How do you grip a protein surface on which greasy side chains lie right beside charged ones? Here, exposed strands offered leucine, methionine and tyrosine next to lysine and arginine, with a helix running alongside. A binder had to cover the nonpolar patches without stranding the polar groups among them.

Our target was the UPF0250 protein EA417_04415, from Gammaproteobacteria: MSDSKMPRIEFPCRYPVKVMGENVDDFPALVLEVGQRHADGLDRDAMSVRASRNGRWVAVTLMIEARSESQLKALHADLQATGRVTLVL

The starting binder was a nanobody: QVQLQESGGGLVQPGGSLRLSCAASGRLFGVYAESWFRQAPGKEREFVATARRPGGLTFYADSVQGRFTVSRDNAKNTVYLQMNSLKPEDTAVYYCAIAIDEDDDDISVYWGQGTQVTVSS

In silico complex, binder last:
């Protein structure tokens, strides 16, 4: 009830997963490969890459067709497990 | 332009509880997520928890799942980490981070200075 003004996620939905890390050894390709293990039809058209304002990070956004909360949590965990990700949002 | 200050750390016995706070100062708009990380001596920094604002999901490392809870008080610009059932392996410096979504889809990340948590009998 305390968050009644903020709608719950209804699945399926388009969900942006934002992933940040150092741009070493083709980090965006790594992020895409991990994403593809969790989401159907994910390709380069669903990925955007941007350097951070202060130059410390590369930010990758994967636009996911999310089918469940458990899918997103599993993707989040696999991204963290690479050891290459500083922050998954 | 954004400063983060963690507090609430200390010495606690195994099985005890602590609540960490991360107070943000400055003009905060566009906050996308709040996260907690920790680093034990001689180890790499590890992810603990994230609260993502769009969609409202929370994510936890397996090692803390069910014991730690992230929450926030938007009026105070403060994020919390409630830590229950603490174990010696939870001993670390805990850091908060806030990700801000900028107007041009750029993400800025700000880090706190850390607060020590020691779990020892």
């Amino acid at each position: 009830m305390s968050d009644s003004k903020m709608p719950r996620i209804e699945f399926p939905c388009r969900y942006p997963v934002k992933v940040m890390g150092e741009n070493v050894d083709d980090f965006p390709a790594l992020v895409l490969e991990v994403g593809q293990r969790h989401a159907d039809g994910l390709d380069r058209d669903a990925m955007s890459v941007r350097a951070s304002r202060n130059g410390r990070w590369v930010a990758v956004t994967l636009m996911i067709e999310a089918r469940s909360e458990s899918q997103l949590k599993a993707l989040h965990a696999d991204l963290q497990a690479t050891g290459r990700v500083t922050l998954v949002l | 332009q954004v400063q983060l200050q963690e507090s609430g750390g200390g010495l606690v016995q195994p099985g005890g509880s602590l609540r960490l706070s991360c107070a943000a100062s400055g003009r905060l708009f566009g906050v996308y997520a709040e996260s907690w990380f920790r680093q034990a001596p001689g180890k790499e920094r590890e992810f603990v928890a994230t609260a993502r604002r769009p969609g409202g999901l929370t994510f936890y490392a397996d090692s803390v799942q069910g014991r730690f809870t992230v929450s926030r008080d938007n009026a105070k610009n403060t994020v919390y980490l409630q830590m229950n059932s603490l174990k010696p392996e939870d001993t670390a410096v805990y850091y908060c981070a806030i990700a801000i979504d900028e107007d041009d889809d750029d993400i800025s990340v700000y880090w706190g200075q850390g607060t020590q948590v020691t779990v020892s009998s």

Every structure and outcome you will meet was computed, and none was measured in an assay. Numbering runs sequentially along each chain, without an antibody scheme.

At the start, the binder's CDR2 lay against target Tyr15 and the helix, CDR1 met target Lys18 and Leu89, and CDR3 reached target Met20 and Arg50. A script chose the replacements, and each design was built on the current lead and compared with it.

We began in CDR2 with R52Q, which was predicted to be harmful. The binder's Arg52 had rested against target Tyr15 and hydrogen-bonded to it and to the backbone of Pro16. Glutamine kept the bond to Tyr15 but traded Pro16 for the backbone of Leu89, and the pose shifted. The shorter, neutral side chain apparently could not reproduce arginine's fit.

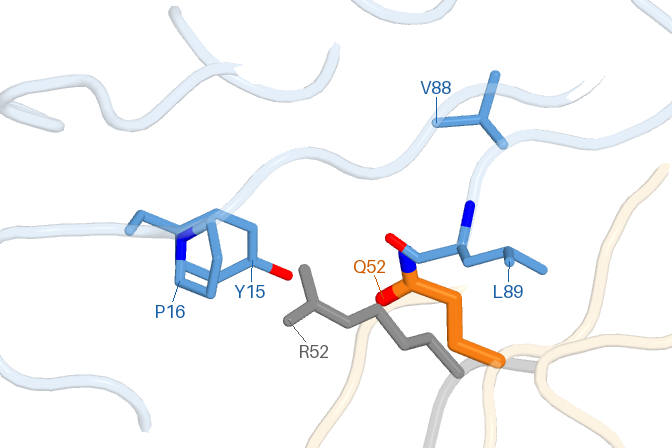
R52Q is shown with target Tyr15, Pro16 and Leu89, with the old side chain gray, the new one orange and target residues blue. Here and below, any dashes link polar atoms that lie close in one sampled model; the description keeps to bonds found in a majority of the models.

A33M, in CDR1, was predicted to be harmful as well. Methionine touched target Leu89 just as alanine had, but the binder moved: its Tyr32 left target Lys18 and Leu89, and its Arg52 lost the hydrogen bond to Tyr15. There was probably little room for the extra bulk.

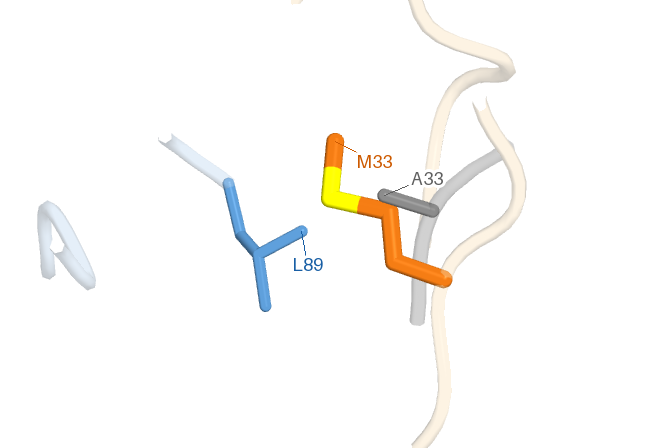
A33M is shown with target Leu89.

Next came D106Y+I107L in CDR3, a pair predicted to be helpful. Aspartate had leaned on target Arg50 without forming a salt bridge, whereas tyrosine reached both Arg50 and Ser52. Leucine kept isoleucine's contact with target Lys18 but not with Met20. An aromatic ring can lie well against arginine, although the credit could not be divided. This design became the current lead.

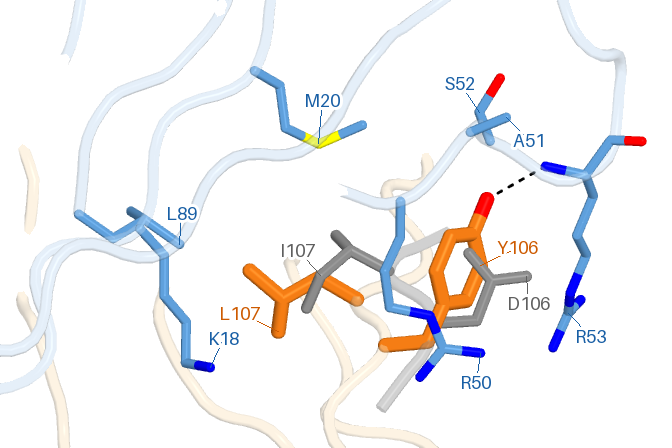
D106Y+I107L is shown with target Lys18, Met20, Arg50 and Ser52.

L57S+E102W was predicted to be very harmful. The binder's Leu57 had nestled against target Tyr15 and Glu69, and its Glu102 had paired with target Arg53. Afterwards no reliable binding arrangement emerged, so we could not tell whether lost nonpolar surface, lost charge or added bulk was responsible.

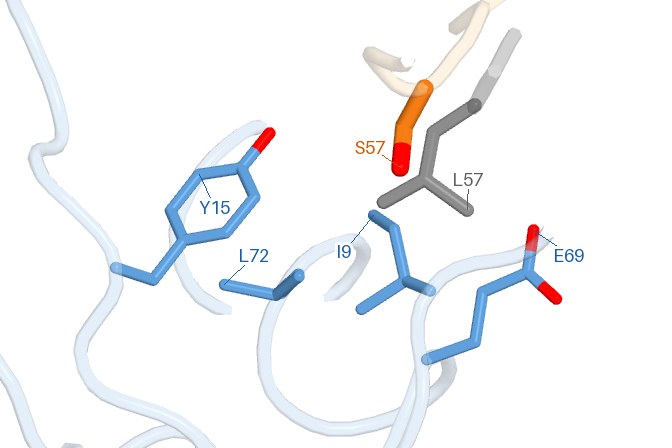
L57S is shown with target Ile9, Tyr15, Glu69 and Leu72.

For Y32E+T58L+D104P, the prediction was harmful. Glu32 formed a salt bridge with target Lys18 but gave up tyrosine's contact with Leu89. Pro104 lost a backbone hydrogen bond to target Arg50, and position 58 still only grazed target Lys73. The new charge pair evidently did not cover the combined cost.

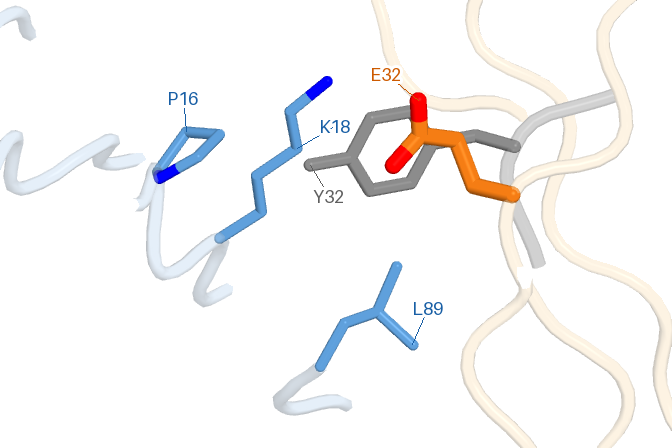
Y32E is shown with target Pro16, Lys18 and Leu89.

R52T was predicted to be severely harmful. Threonine touched only target Leu89, leaving Tyr15 and the Pro16 backbone without their arginine. The binder's Tyr32 picked up a hydrogen bond to that backbone, but this seemed a poor substitute.

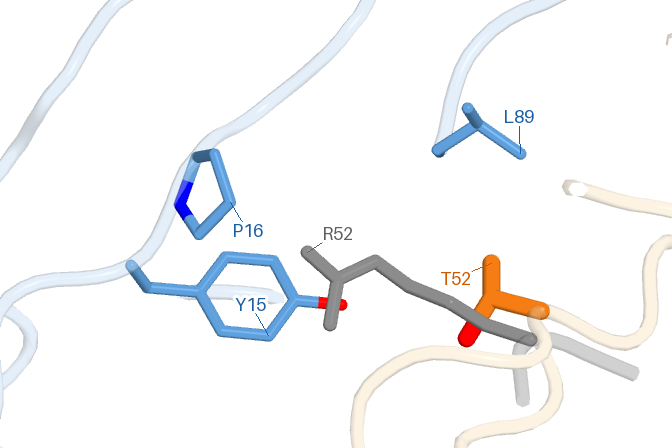
R52T is shown with target Tyr15, Pro16 and Leu89.

R52I+Y106D came out as harmful in the prediction. Isoleucine, whose side chain cannot hydrogen-bond, met target Val88 in a shifted pose. The restored Asp106 left target Arg50 and bonded to the backbone of target Arg53. With both loops changed, neither replacement could take the blame alone.

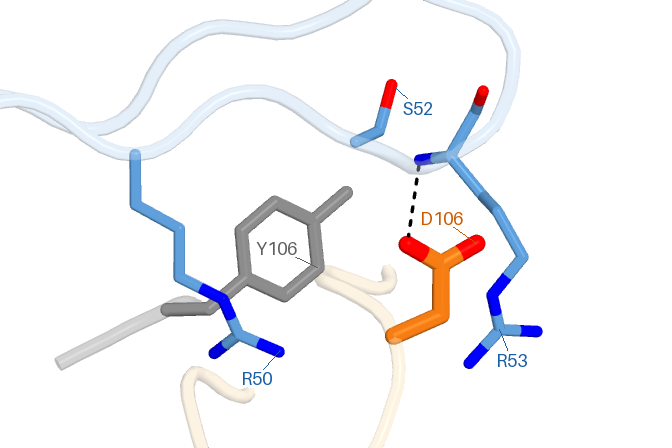
Y106D is shown with target Arg50, Ser52 and Arg53, with the old binder laid onto the new pose.

R52I+G55I+L57Y, all within CDR2, was also predicted to be harmful. Ile55 reached target Ile9 and Tyr15, but Ile52 touched only Leu89, and Tyr57 kept Glu69 while losing Tyr15. Nonpolar contact from a new direction apparently could not replace what arginine and leucine had supplied.

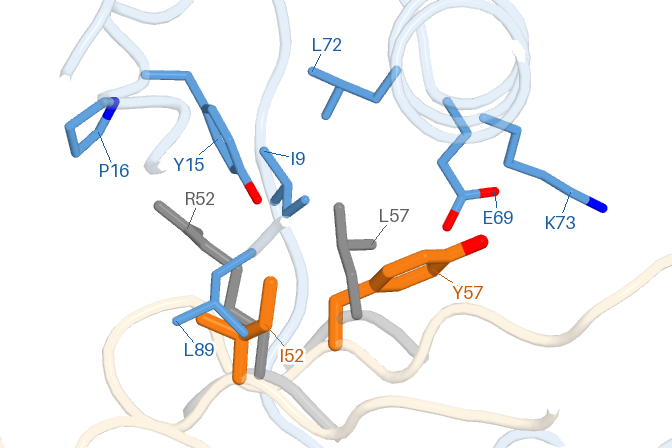
L57Y+R52I is shown with target Tyr15, Pro16, Glu69 and Leu89.

The single replacement L57T was predicted to be strongly harmful. Threonine gained a hydrogen bond to target Tyr15 but lost leucine's snug contact with that residue and with Glu69. Notice the trade: an exposed hydrogen bond competes with water, and it was probably worth less than the surface leucine buried.

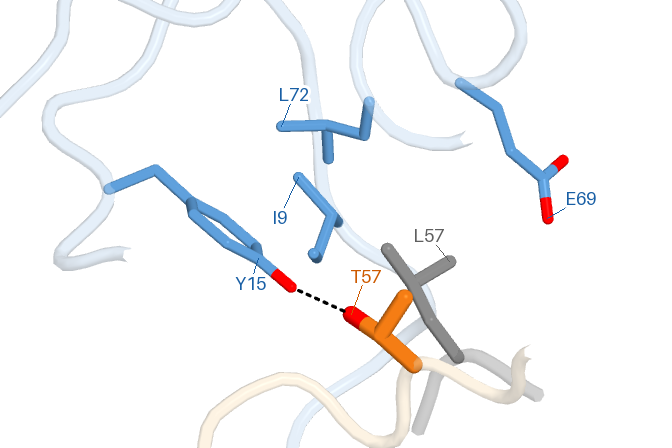
L57T is shown with target Ile9, Tyr15, Glu69 and Leu72.

One position earlier, G56N was predicted to be helpful. Glycine had only brushed Met6, in a loop near the target's N-terminus, and asparagine settled against it. That added contact plausibly explained the gain, even though the binder's Asp105 lost a salt bridge to target Lys18. Asn56 joined the current lead.

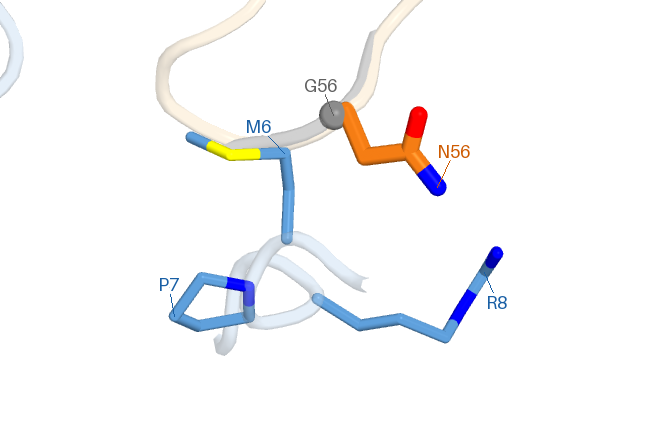
G56N is shown with target Met6, Pro7 and Arg8.

S108E, in CDR3, was predicted to be harmless, with about the same result as the current lead. Neither serine nor glutamate made lasting contact with the target, so the new charge had no steady partner. Serine stayed.

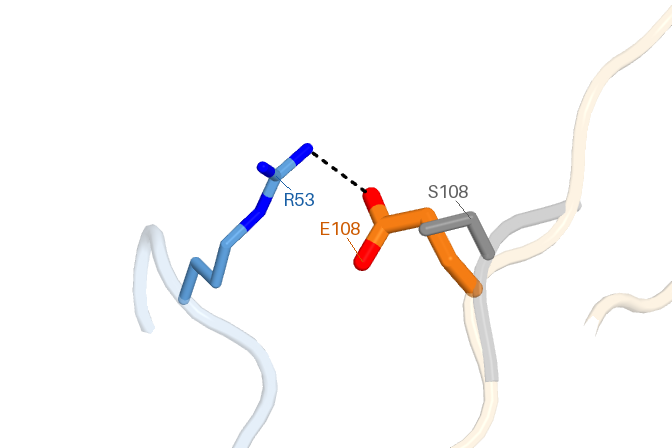
S108E is shown with target Arg53.

With G55L+D103G, the predicted effect was harmful. Leu55 rested on target Ile9 and Tyr15, where glycine had only skimmed the loop around Ile9, and position 103 stayed clear of the target. The contacts did not explain the loss; moving glycines around may have disturbed the loop shapes.

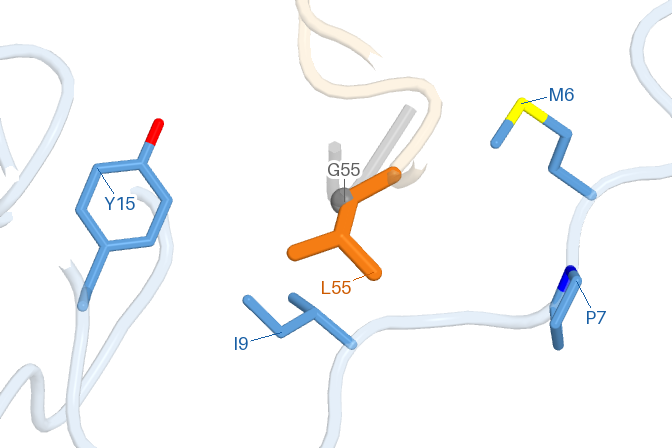
G55L is shown with target Met6, Pro7, Ile9 and Tyr15.

Y32W+R52V+D103S was predicted to be highly harmful. Tryptophan kept tyrosine's contacts and added target Pro16, while Ser103 remained out of contact. Valine touched only target Leu89, forfeiting arginine's hydrogen bonds. Given the result with R52T, that loss was the likeliest cause, though it was not isolated.

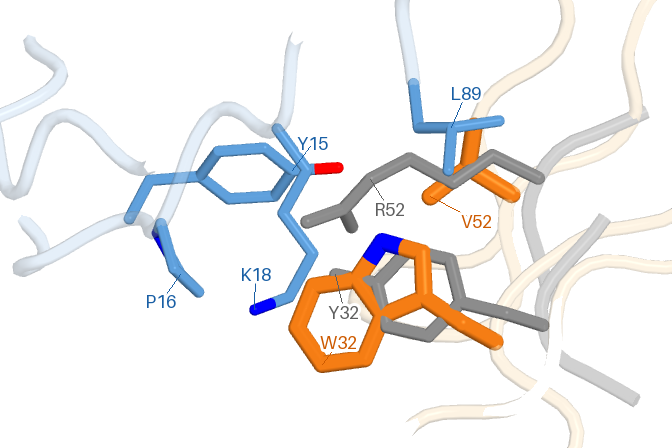
Y32W+R52V is shown with target Tyr15, Pro16, Lys18 and Leu89.

G30N+A33G+D105G was predicted to be helpful. Asn30 made no steady target contact, Gly33 eased off target Leu89, and Gly105 surrendered the salt bridge that aspartate then held with target Arg50. The gains lay elsewhere: the binder's Asp101 paired with target Lys18, and its Tyr106 reached Met20. Smaller residues may have let the loops settle, but no replacement was tested alone. All three passed into the current lead.

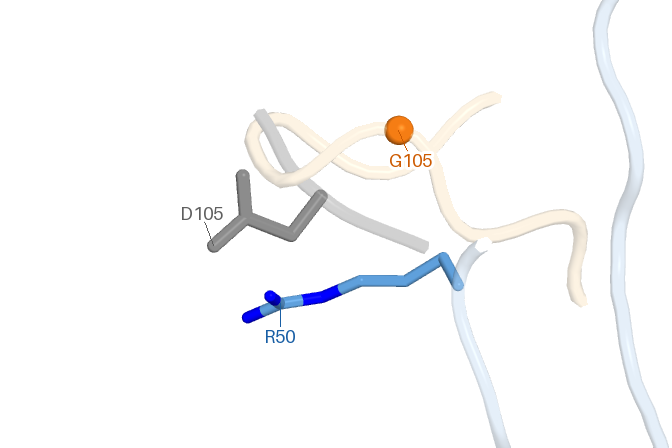
D105G is shown with target Arg50.

L107M looked conservative, yet it was predicted to be very harmful. Leucine by now touched target Lys18 and Met20, whereas methionine kept Met20 but left Lys18 for Ala59. The binder's Asp101 switched from target Lys18 to Arg50, and its Tyr106 lost Met20. Leucine's branched shape may have been holding CDR3 in place.

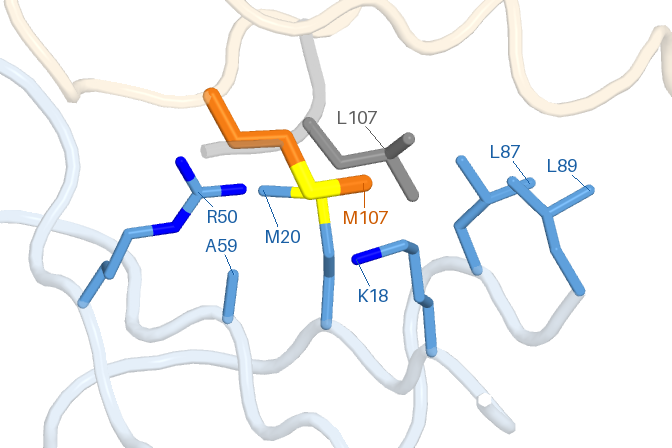
L107M is shown with target Lys18, Met20, Arg50 and Ala59.

The prediction for G33N+L57I+V109F was severely harmful. Asn33 pressed on target Leu89, Ile57 lost Glu69, and Phe109 kept Leu87 but lost Met20. The binder's framework Phe37 also came away from target Leu87. Crowding was a plausible cause, though we could not pin it on one position.

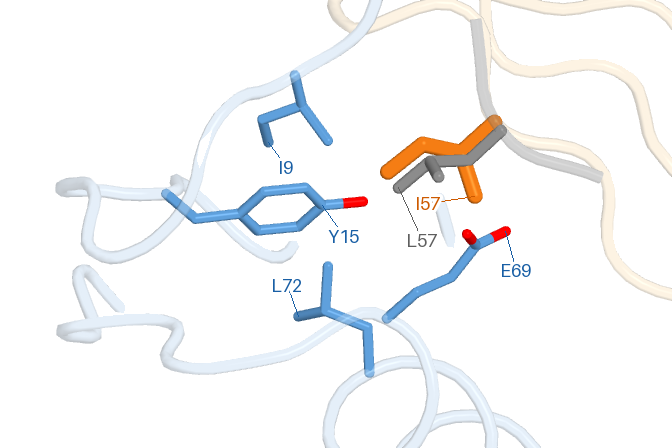
L57I is shown with target Ile9, Tyr15, Glu69 and Leu72.

R52F, too, was predicted to be strongly harmful. The ring lay against target His76 and Leu89, abandoning Tyr15 and Pro16. New hydrogen bonds from the binder's Tyr32 to the target backbone did not compensate, suggesting that size alone could not stand in for arginine's reach and polar tip.

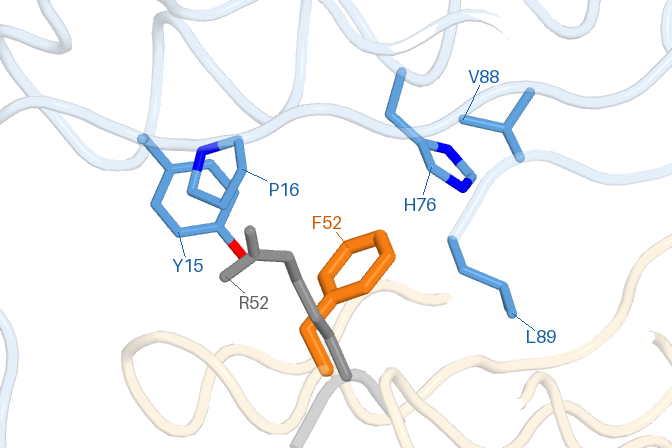
R52F is shown with target Tyr15, Pro16, His76 and Leu89.

Y32L+S35Y, in CDR1, was predicted to be very harmful. Tyr32 had covered target Lys18 and Leu89, and Ser35 had sat just within reach of Leu87 and Leu89. No trustworthy pose remained to inspect. A ring at position 35 may have clashed, or leucine may have served poorly at 32.

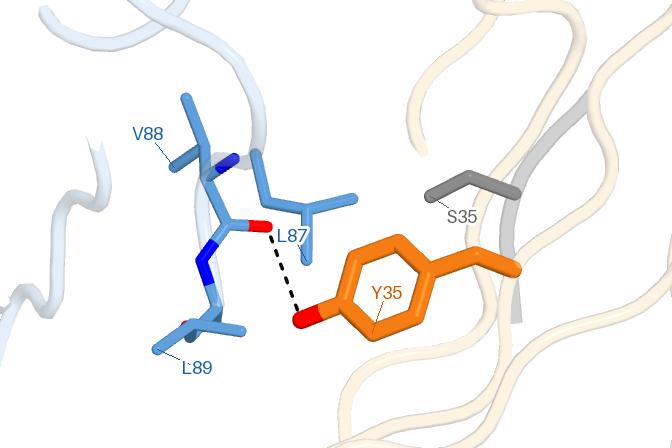
S35Y is shown with target Leu87, Val88 and Leu89.

The best design overall therefore carried G30N+A33G+G56N+D105G+D106Y+I107L. It was predicted to be far better than the starting nanobody, with a confidently modelled interface.

Its sequence was: QVQLQESGGGLVQPGGSLRLSCAASGRLFNVYGESWFRQAPGKEREFVATARRPGNLTFYADSVQGRFTVSRDNAKNTVYLQMNSLKPEDTAVYYCAIAIDEDDGYLSVYWGQGTQVTVSS

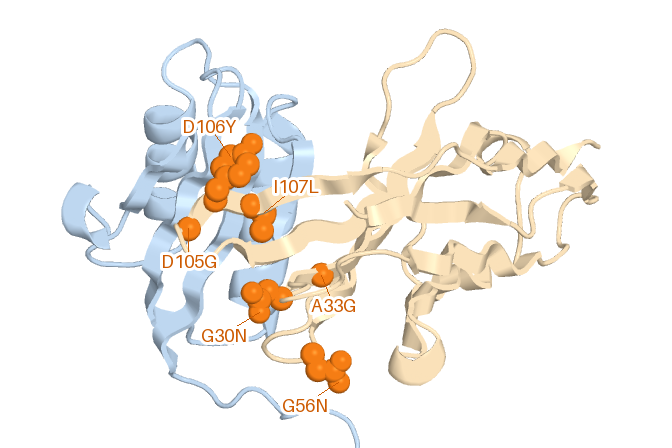
The whole final complex is shown with the target pale blue, the binder pale orange and side chains that differ from the start as orange spheres.

So what did this target want? Above all, the predictions favored arginine at binder position 52, long enough to lie against target Tyr15 and Leu89 while hydrogen-bonding to Tyr15 and the Pro16 backbone. Nearby they favored Leu57 against target Ile9, Tyr15 and Glu69, and Asn56 against Met6. The binder's Phe47 and Phe59 covered the helix and its Phe37 met target Leu87, though these were never varied.

Across the strands, the favored binder placed Tyr32 over target Lys18 and Leu89, Tyr106 over Met20 and Arg50, Leu107 against Lys18 and Met20, and Val109 against Met20 and Leu87. Its Asp101 supplied a countercharge for target Lys18, and positions 33 and 105 were small.

The predictions argued against replacing the binder's Arg52, putting a short polar residue at 57, adding bulk at 33, or exchanging Leu107 for methionine. An extra salt bridge or hydrogen bond was no guarantee of improvement, particularly when it came at the cost of a close nonpolar fit.